Mutational analysis of a minibinder designed against HycI

The target is the hydrogenase maturation peptidase HycI from a Candidatus Bathyarchaeota archaeon. The site is a partly hydrophobic surface formed by helices and an adjoining loop, and the binder is a helical minibinder of 63 residues.

Target sequence: MLMRCLSDWLRNYRRLVILGIGNPMRGDDRVGVEIVTLLRGRVPDKVKIIDCQTVPENFIGEIRRFSPSHVLMIDAAHFGGYPGEARLIKPEMISGISISTHNVPLSVLAEVIEKTVGAEVMLLAIQPRRIGFEEEMSVEARRSARKIAGVLLEVLSDEDI

Starting binder sequence: FDYDIKVFKDLMDKLLKQAKPEEREKLRKEFNKKVEEIKKAGGTILDLYQLYKPFYIYIMENR

On the target, the site comprises the helical residues E57, N58, I60, R64, V108, L109, E111, V112, K115 and T116, together with the loop from H102 to P105. The binder meets it with helices 1 and 3. All structures and outcomes here are computed, and none is measured in an experiment. Each variant is made from the running best, initially the starting design, and all mutations are in the binder.

Y3E/V7E changes helix 1, where Y3 hydrogen bonds to the backbone of target K115 and V7 rests against target K115 and T116. The predicted effect, relative to the running best, is to reduce binding greatly. E3 has no steady partner, and E7 lies near the like charge of target E111. The binder shifts, losing the salt bridges from its D4 to target R64 and from its K14 to target E111, while D4 pairs with target K115 instead. Lost packing and charge repulsion may both contribute.

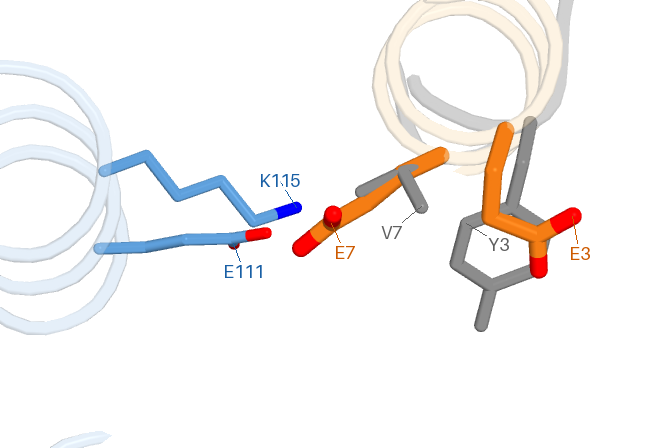
Y3E/V7E near target E111 and K115, with the earlier binder laid onto the new pose, old side chains in gray, new ones in orange and target residues in blue. Each close-up shows one of several predicted models, with close polar atoms joined by dashes; the discussion ignores those that don't recur across predictions.

Y49L/K53R changes helix 3. Y49 spans target E57, I60, L109 and V112, while K53 forms a salt bridge with target E57 and touches target V104. The pair leaves the binder's modelled hold looser than that of the running best. L49 retains only target E57, and R53 lies along target N103 and V104 without the salt bridge. Although binder L46 now reaches target I60, the leucine at position 49 seems too short to cover the hydrophobic patch.

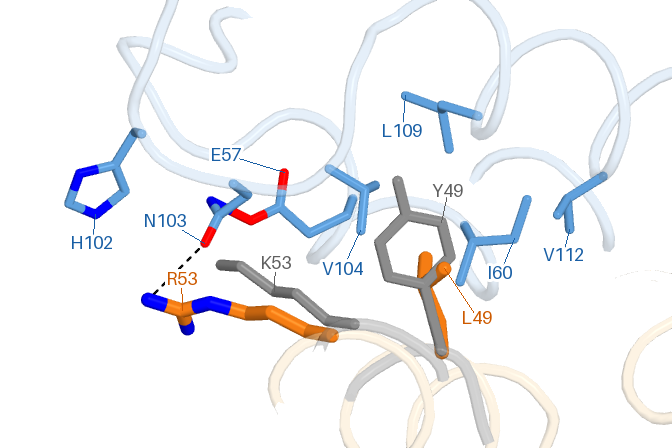
Y49L/K53R with target E57, I60, H102, N103, V104, L109 and V112.

Y3D/L11H replaces the tyrosine bonded to the target K115 backbone and a leucine lying against target E111. With these mutations, the predicted complex seems much more loosely bound. H11 touches target V108 and hydrogen bonds to target E111, but D3 makes no lasting contact, and binder V7 and I45 both leave target T116. As with Y3E, an acid at position 3 may be a poor fit, though neither mutation is tested alone.

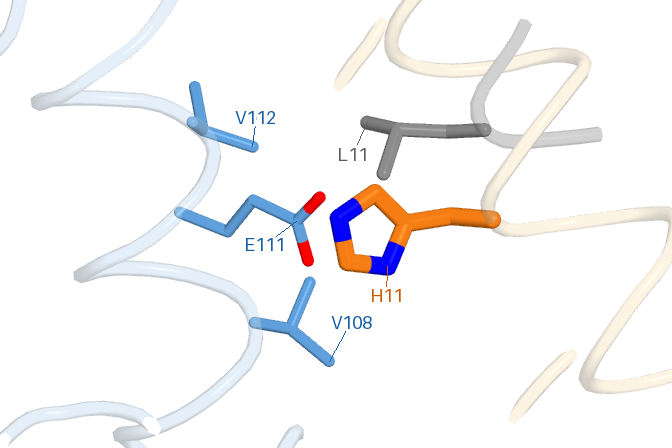
L11H with target V108, E111 and V112.

F8Y adds a hydroxyl to the helix 1 ring that sits on target V112. The computed result is much poorer binding than for the running best. Y8 still touches the same valine, so the contacts do not explain the loss. One possibility is that the hydroxyl is costly to bury in nonpolar surroundings.

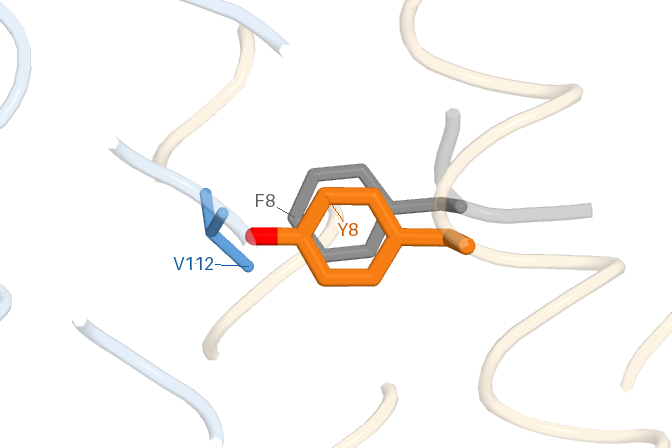
F8Y beside target V112.

K14R/R63Q alters K14, which forms a salt bridge with target E111 close to the positive charge of target K115, and the terminal R63, which has no steady target contact. In predicted binding, this variant outperforms the running best, and both mutations are carried forward. R14 has the same neighbors as the lysine, and Q63 remains unengaged. Arginine's broad guanidinium group may pair better with the glutamate, but the contacts show no cause and neither mutation can be credited alone.

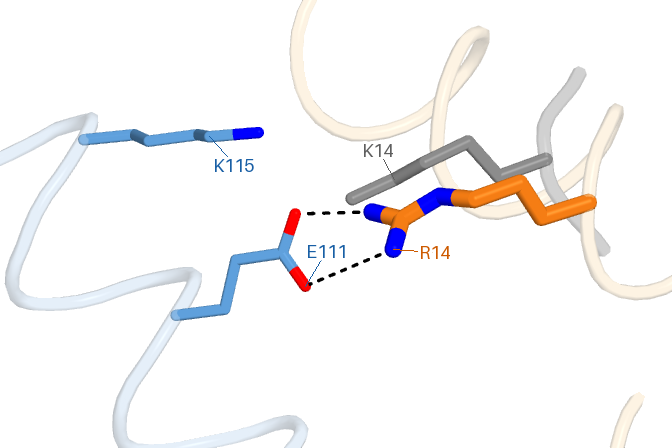
K14R with target E111 and K115.

F8M/Y49N replaces two aromatic residues, F8 on target V112 and Y49 on the patch around target L109 and V112. Its modelled effect is to weaken binding sharply relative to the running best. The variant cannot be placed reliably on the target, so its contacts are unknown. Removing both rings probably takes away much of the nonpolar center of the interface.

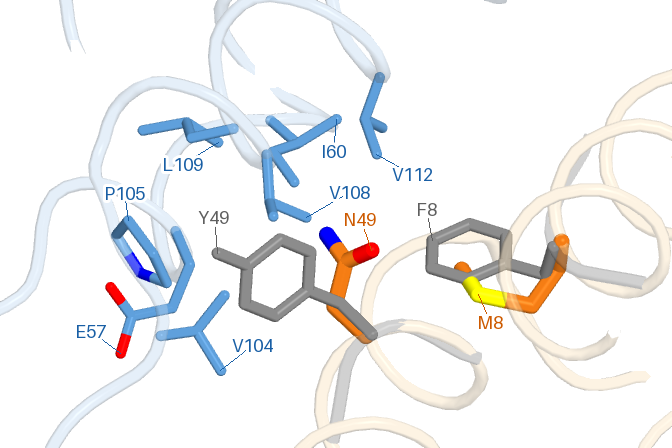
F8M/Y49N laid onto the earlier design's pose, with target E57, I60, V104, P105, V108, L109 and V112.

F1M/Y3H changes F1, which has no stable target contact, and Y3, which in the running best only grazes target K115. The pair leaves the predicted hold tighter, and this variant becomes the running best. M1 stays off the target, while H3 hydrogen bonds to the backbone of target K115. The smaller ring may position its donor more favorably, although a contribution from M1 cannot be excluded.

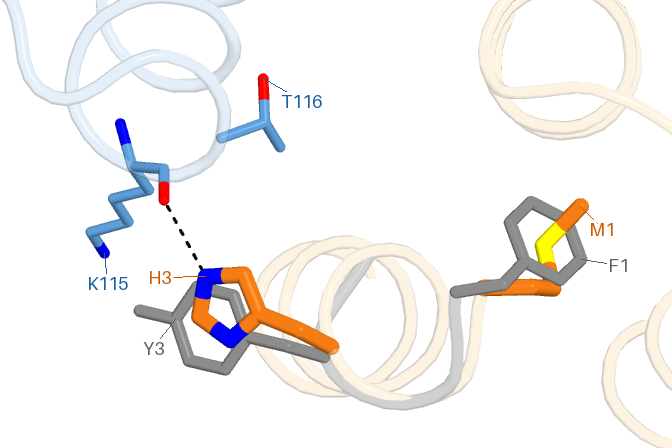
F1M/Y3H with target K115 and T116.

Y56I replaces the helix 3 tyrosine that lies over target loop residues V104 and P105. With Y56I, the modelled complex seems far more loosely bound than the running best. I56 keeps target V104 and gains V108 but loses P105. Aromatic rings often stack well against proline, and a branched aliphatic chain probably cannot reproduce that fit.

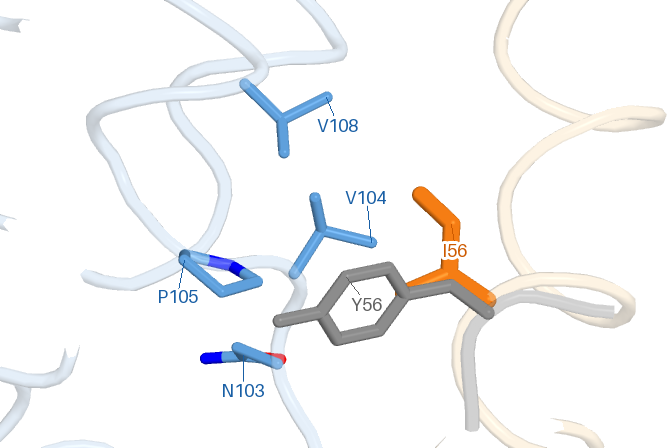
Y56I with target N103, V104, P105 and V108.

D4S/R14E alters the helix 1 residues that form salt bridges, D4 with target R64 and R14 with target E111. The prediction is much poorer binding than for the running best. No dependable bound arrangement emerges. Serine removes one complementary charge and glutamate reverses the other, which plausibly loosens the helix at both ends of its contact surface.

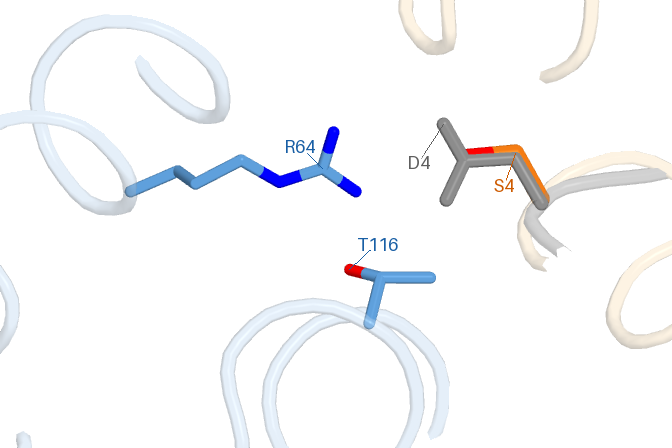
D4S laid onto the earlier design's pose, with target R64 and T116.

Y56E puts an acid in place of the ring that covers target V104 and P105. The variant's computed binding falls far below that of the running best. In the new pose, E56 is away from the loop, forming a salt bridge with target K115 near the like charge of target E111. Together with Y56I, this suggests that the loop is better served by an aromatic face than by an aliphatic or acidic group.

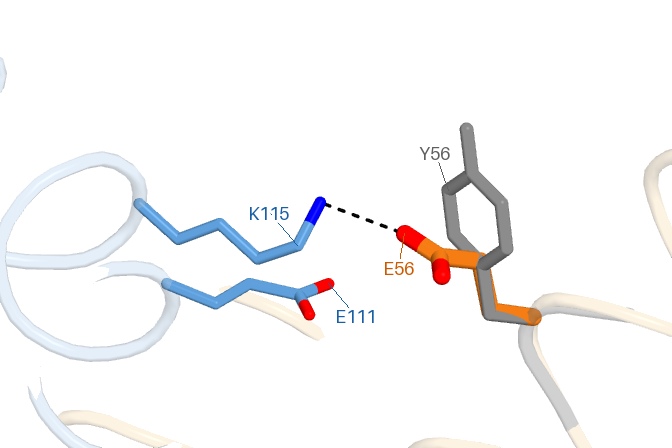
Y56E near target E111 and K115, with the earlier binder laid onto the new pose.

V7G removes the side chain that nestles against target K115 and T116. Relative to the running best, it is expected to reduce binding greatly. The binder's position on the target becomes uncertain. Glycine both leaves a packing gap and tends to destabilize helices, and either could account for the loss.

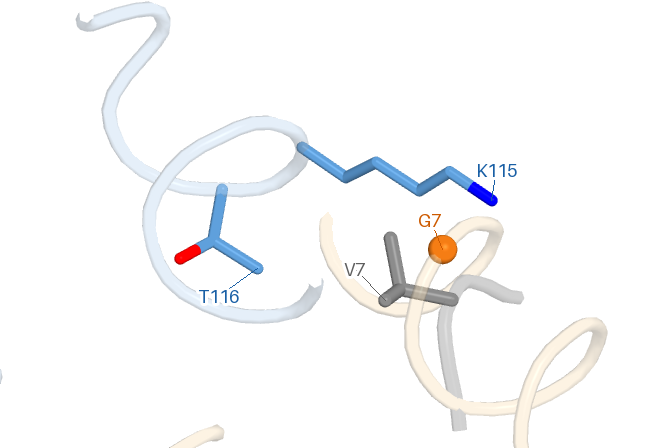
V7G laid onto the earlier design's pose, with target K115 and T116.

Y49H substitutes a smaller, more polar ring for a tyrosine that here touches target E57, L109 and V112. It leaves the predicted hold looser than that of the running best. H49 contacts target E57 and I60 but not L109 or V112. Binder L46 also loses target N58, and binder K53 loses its salt bridge to target E57. As with leucine, insufficient reach across the hydrophobic patch is a likely cause.

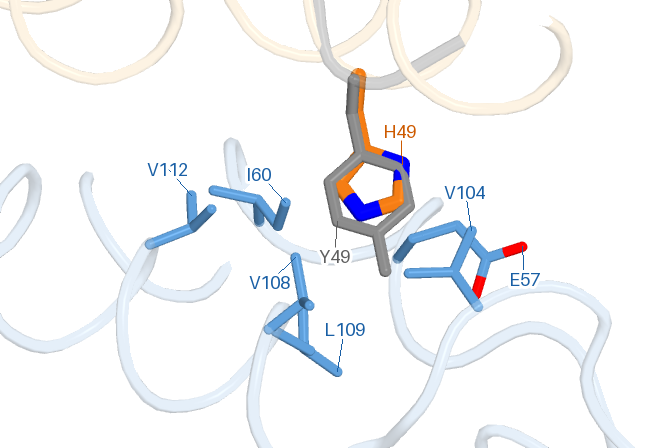
Y49H with target E57, I60, V104, V108, L109 and V112.

P54K replaces a proline within helix 3 that makes no persistent contact with the target. With P54K, the modelled complex seems more tightly bound, and the mutation joins the running best. K54 does not engage the target either, so the benefit appears to be indirect. Proline lacks the amide hydrogen used in helical hydrogen bonding, and replacing it may steady the segment bearing binder Y52, K53 and Y56.

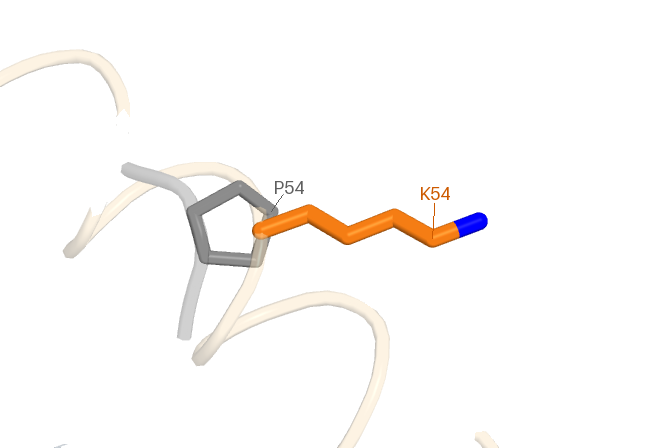
P54K, with no target residue near enough to be drawn.

Y49H/K53R changes Y49, now against target E57, I60, L109 and V112, and K53, which pairs with target E57 and touches target V104. The computed outcome is poorer binding than for the running best. H49 again reaches only target E57 and I60, and R53 keeps target V104 without the salt bridge. The result resembles that of Y49H alone, suggesting that arginine does not make up for the smaller ring.

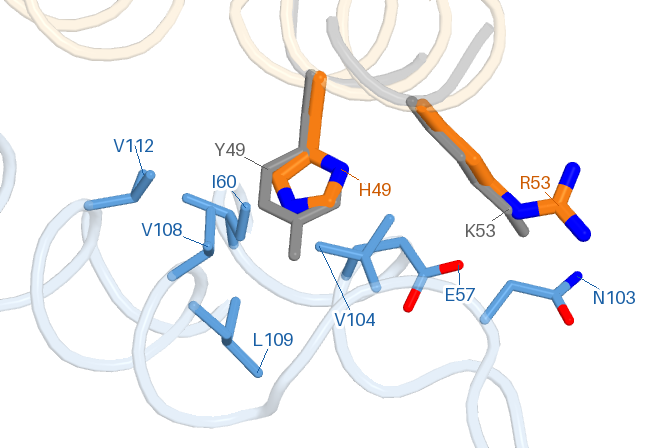
Y49H/K53R with target E57, I60, N103, V104, V108, L109 and V112.

V7Y introduces a large ring where valine meets target K115 and T116. In predicted binding, the variant underperforms the running best by a wide margin. Y7 lies against target E111 instead, and binder H3, D4 and R14 lose their polar links to target K115, R64 and E111, respectively. Binder I45, L46 and Y49 gain contacts with target V112, I60 and V108, apparently without compensating. The ring is probably too bulky for the valine's space and displaces helix 1.

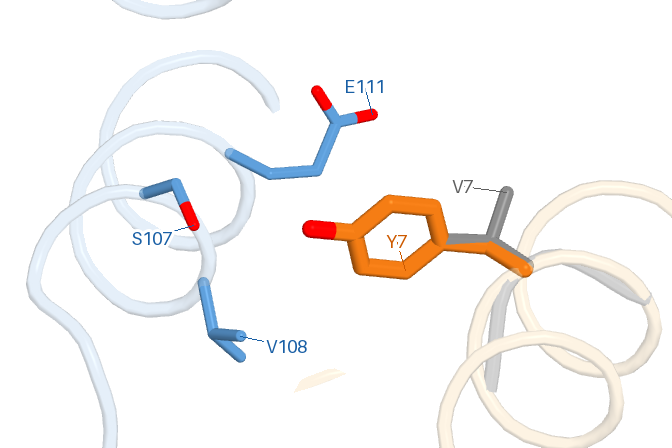
V7Y near target S107, V108 and E111, with the earlier binder laid onto the new pose.

V7P exchanges the same valine, on target K115 and T116, for a cyclic residue of similar size. Its predicted effect is to reduce binding relative to the running best. P7 keeps only target K115, and binder Y49 loses target I60, while binder D4 gains target T116 and binder Y56 and I57 gain target N103. The loss is milder than with glycine or tyrosine, perhaps because proline partly fills the space even as it strains the helix.

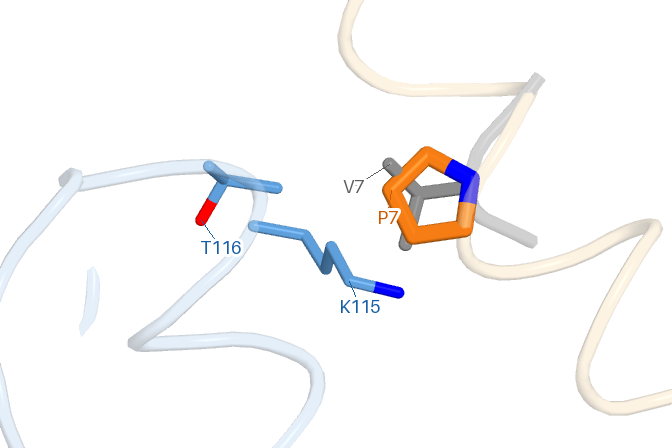
V7P with target K115 and T116.

L11G/Y52I changes L11, which now touches target V108, and Y52, which covers target V104 and V108. The pair leaves the expected hold far looser than that of the running best. No trustworthy pose is obtained. Both helices probably lose packing around target V108, and glycine may also weaken helix 1, but the two mutations cannot be separated.

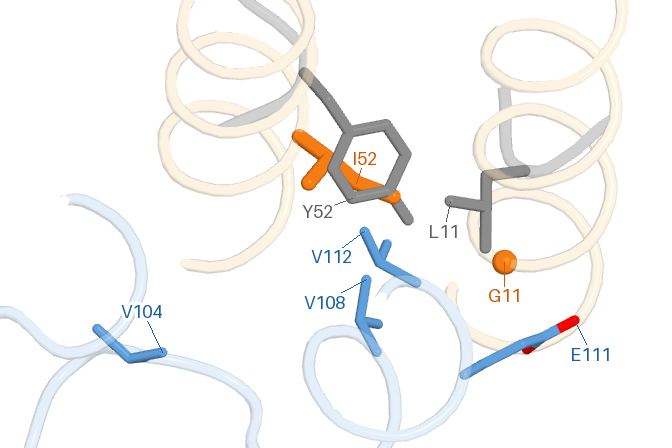
L11G/Y52I with target V104, V108, E111 and V112.

Y49W/K53R enlarges the ring lying on target E57, I60, L109 and V112 and replaces the lysine that contacts target E57 and V104. With these mutations, the predicted complex seems about as tightly bound as the running best, which is retained. W49 keeps target E57, L109 and V112, and trades I60 for V104 and V108. R53 again touches target V104 with no salt bridge. Broader packing may offset the missing charge pair, consistent with a preference for a large aromatic residue at position 49.

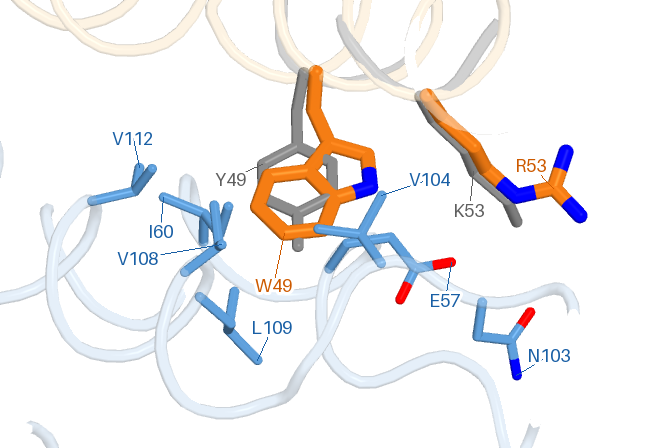
Y49W/K53R with target E57, I60, N103, V104, V108, L109 and V112.

H3N/Q18K changes the histidine bonded to the target K115 backbone and a helix 1 glutamine with no steady target partner. Computed binding is essentially unaffected, and the running best stays as it is. N3 makes the same backbone hydrogen bond, and K18 stays clear of the target. This suggests that the bond matters more than a ring at position 3.

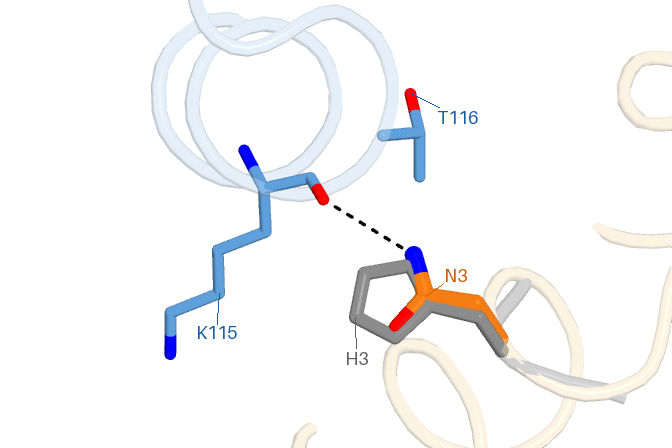
H3N with target K115 and T116.

The best design overall is F1M/Y3H/K14R/P54K/R63Q. It is predicted to bind far better than the starting design, and its interface is modelled with confidence.

Final binder sequence: MDHDIKVFKDLMDRLLKQAKPEEREKLRKEFNKKVEEIKKAGGTILDLYQLYKKFYIYIMENQ

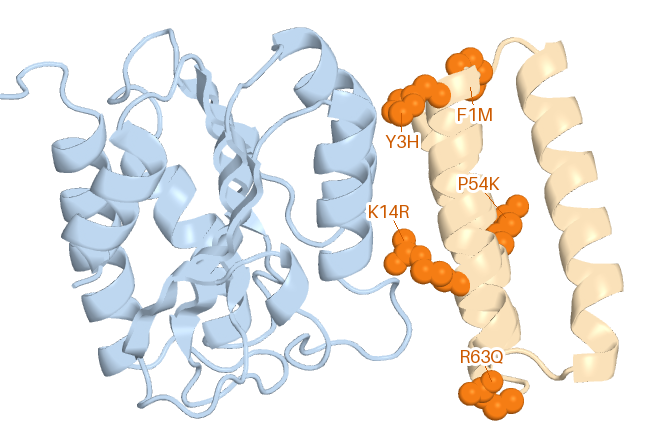
The final complex, with the target in pale blue, the binder in pale orange and the side chains that differ from the start as orange spheres.

The predictions favor a binder that covers the target's nonpolar center with closely fitted side chains. On helix 3, position 49 calls for a large aromatic residue that reaches target L109 and V112: tyrosine serves, as does tryptophan in combination with R53, whereas variants carrying leucine, histidine or asparagine fare worse. Position 56 favors tyrosine over isoleucine or glutamate against target V104 and P105. On helix 1, position 7 favors a compact valine against target K115 and T116, and position 8 favors phenylalanine over tyrosine on target V112. Binder L11 and Y52, tested only together, appear worth keeping around target V108.

Around this center, the favored designs have a neutral hydrogen bond donor such as histidine or asparagine at position 3 for the target K115 backbone, and binder D4, R14 and K53 opposite target R64, E111 and E57, although the evidence for these comes from paired mutations. Lysine is preferred to proline at position 54 even without a target contact. The predictions argue against glycine or proline within the contacting helices, extra bulk at position 7, removal of the central aromatic rings, and new acidic residues on the face that meets the target helix bearing E111.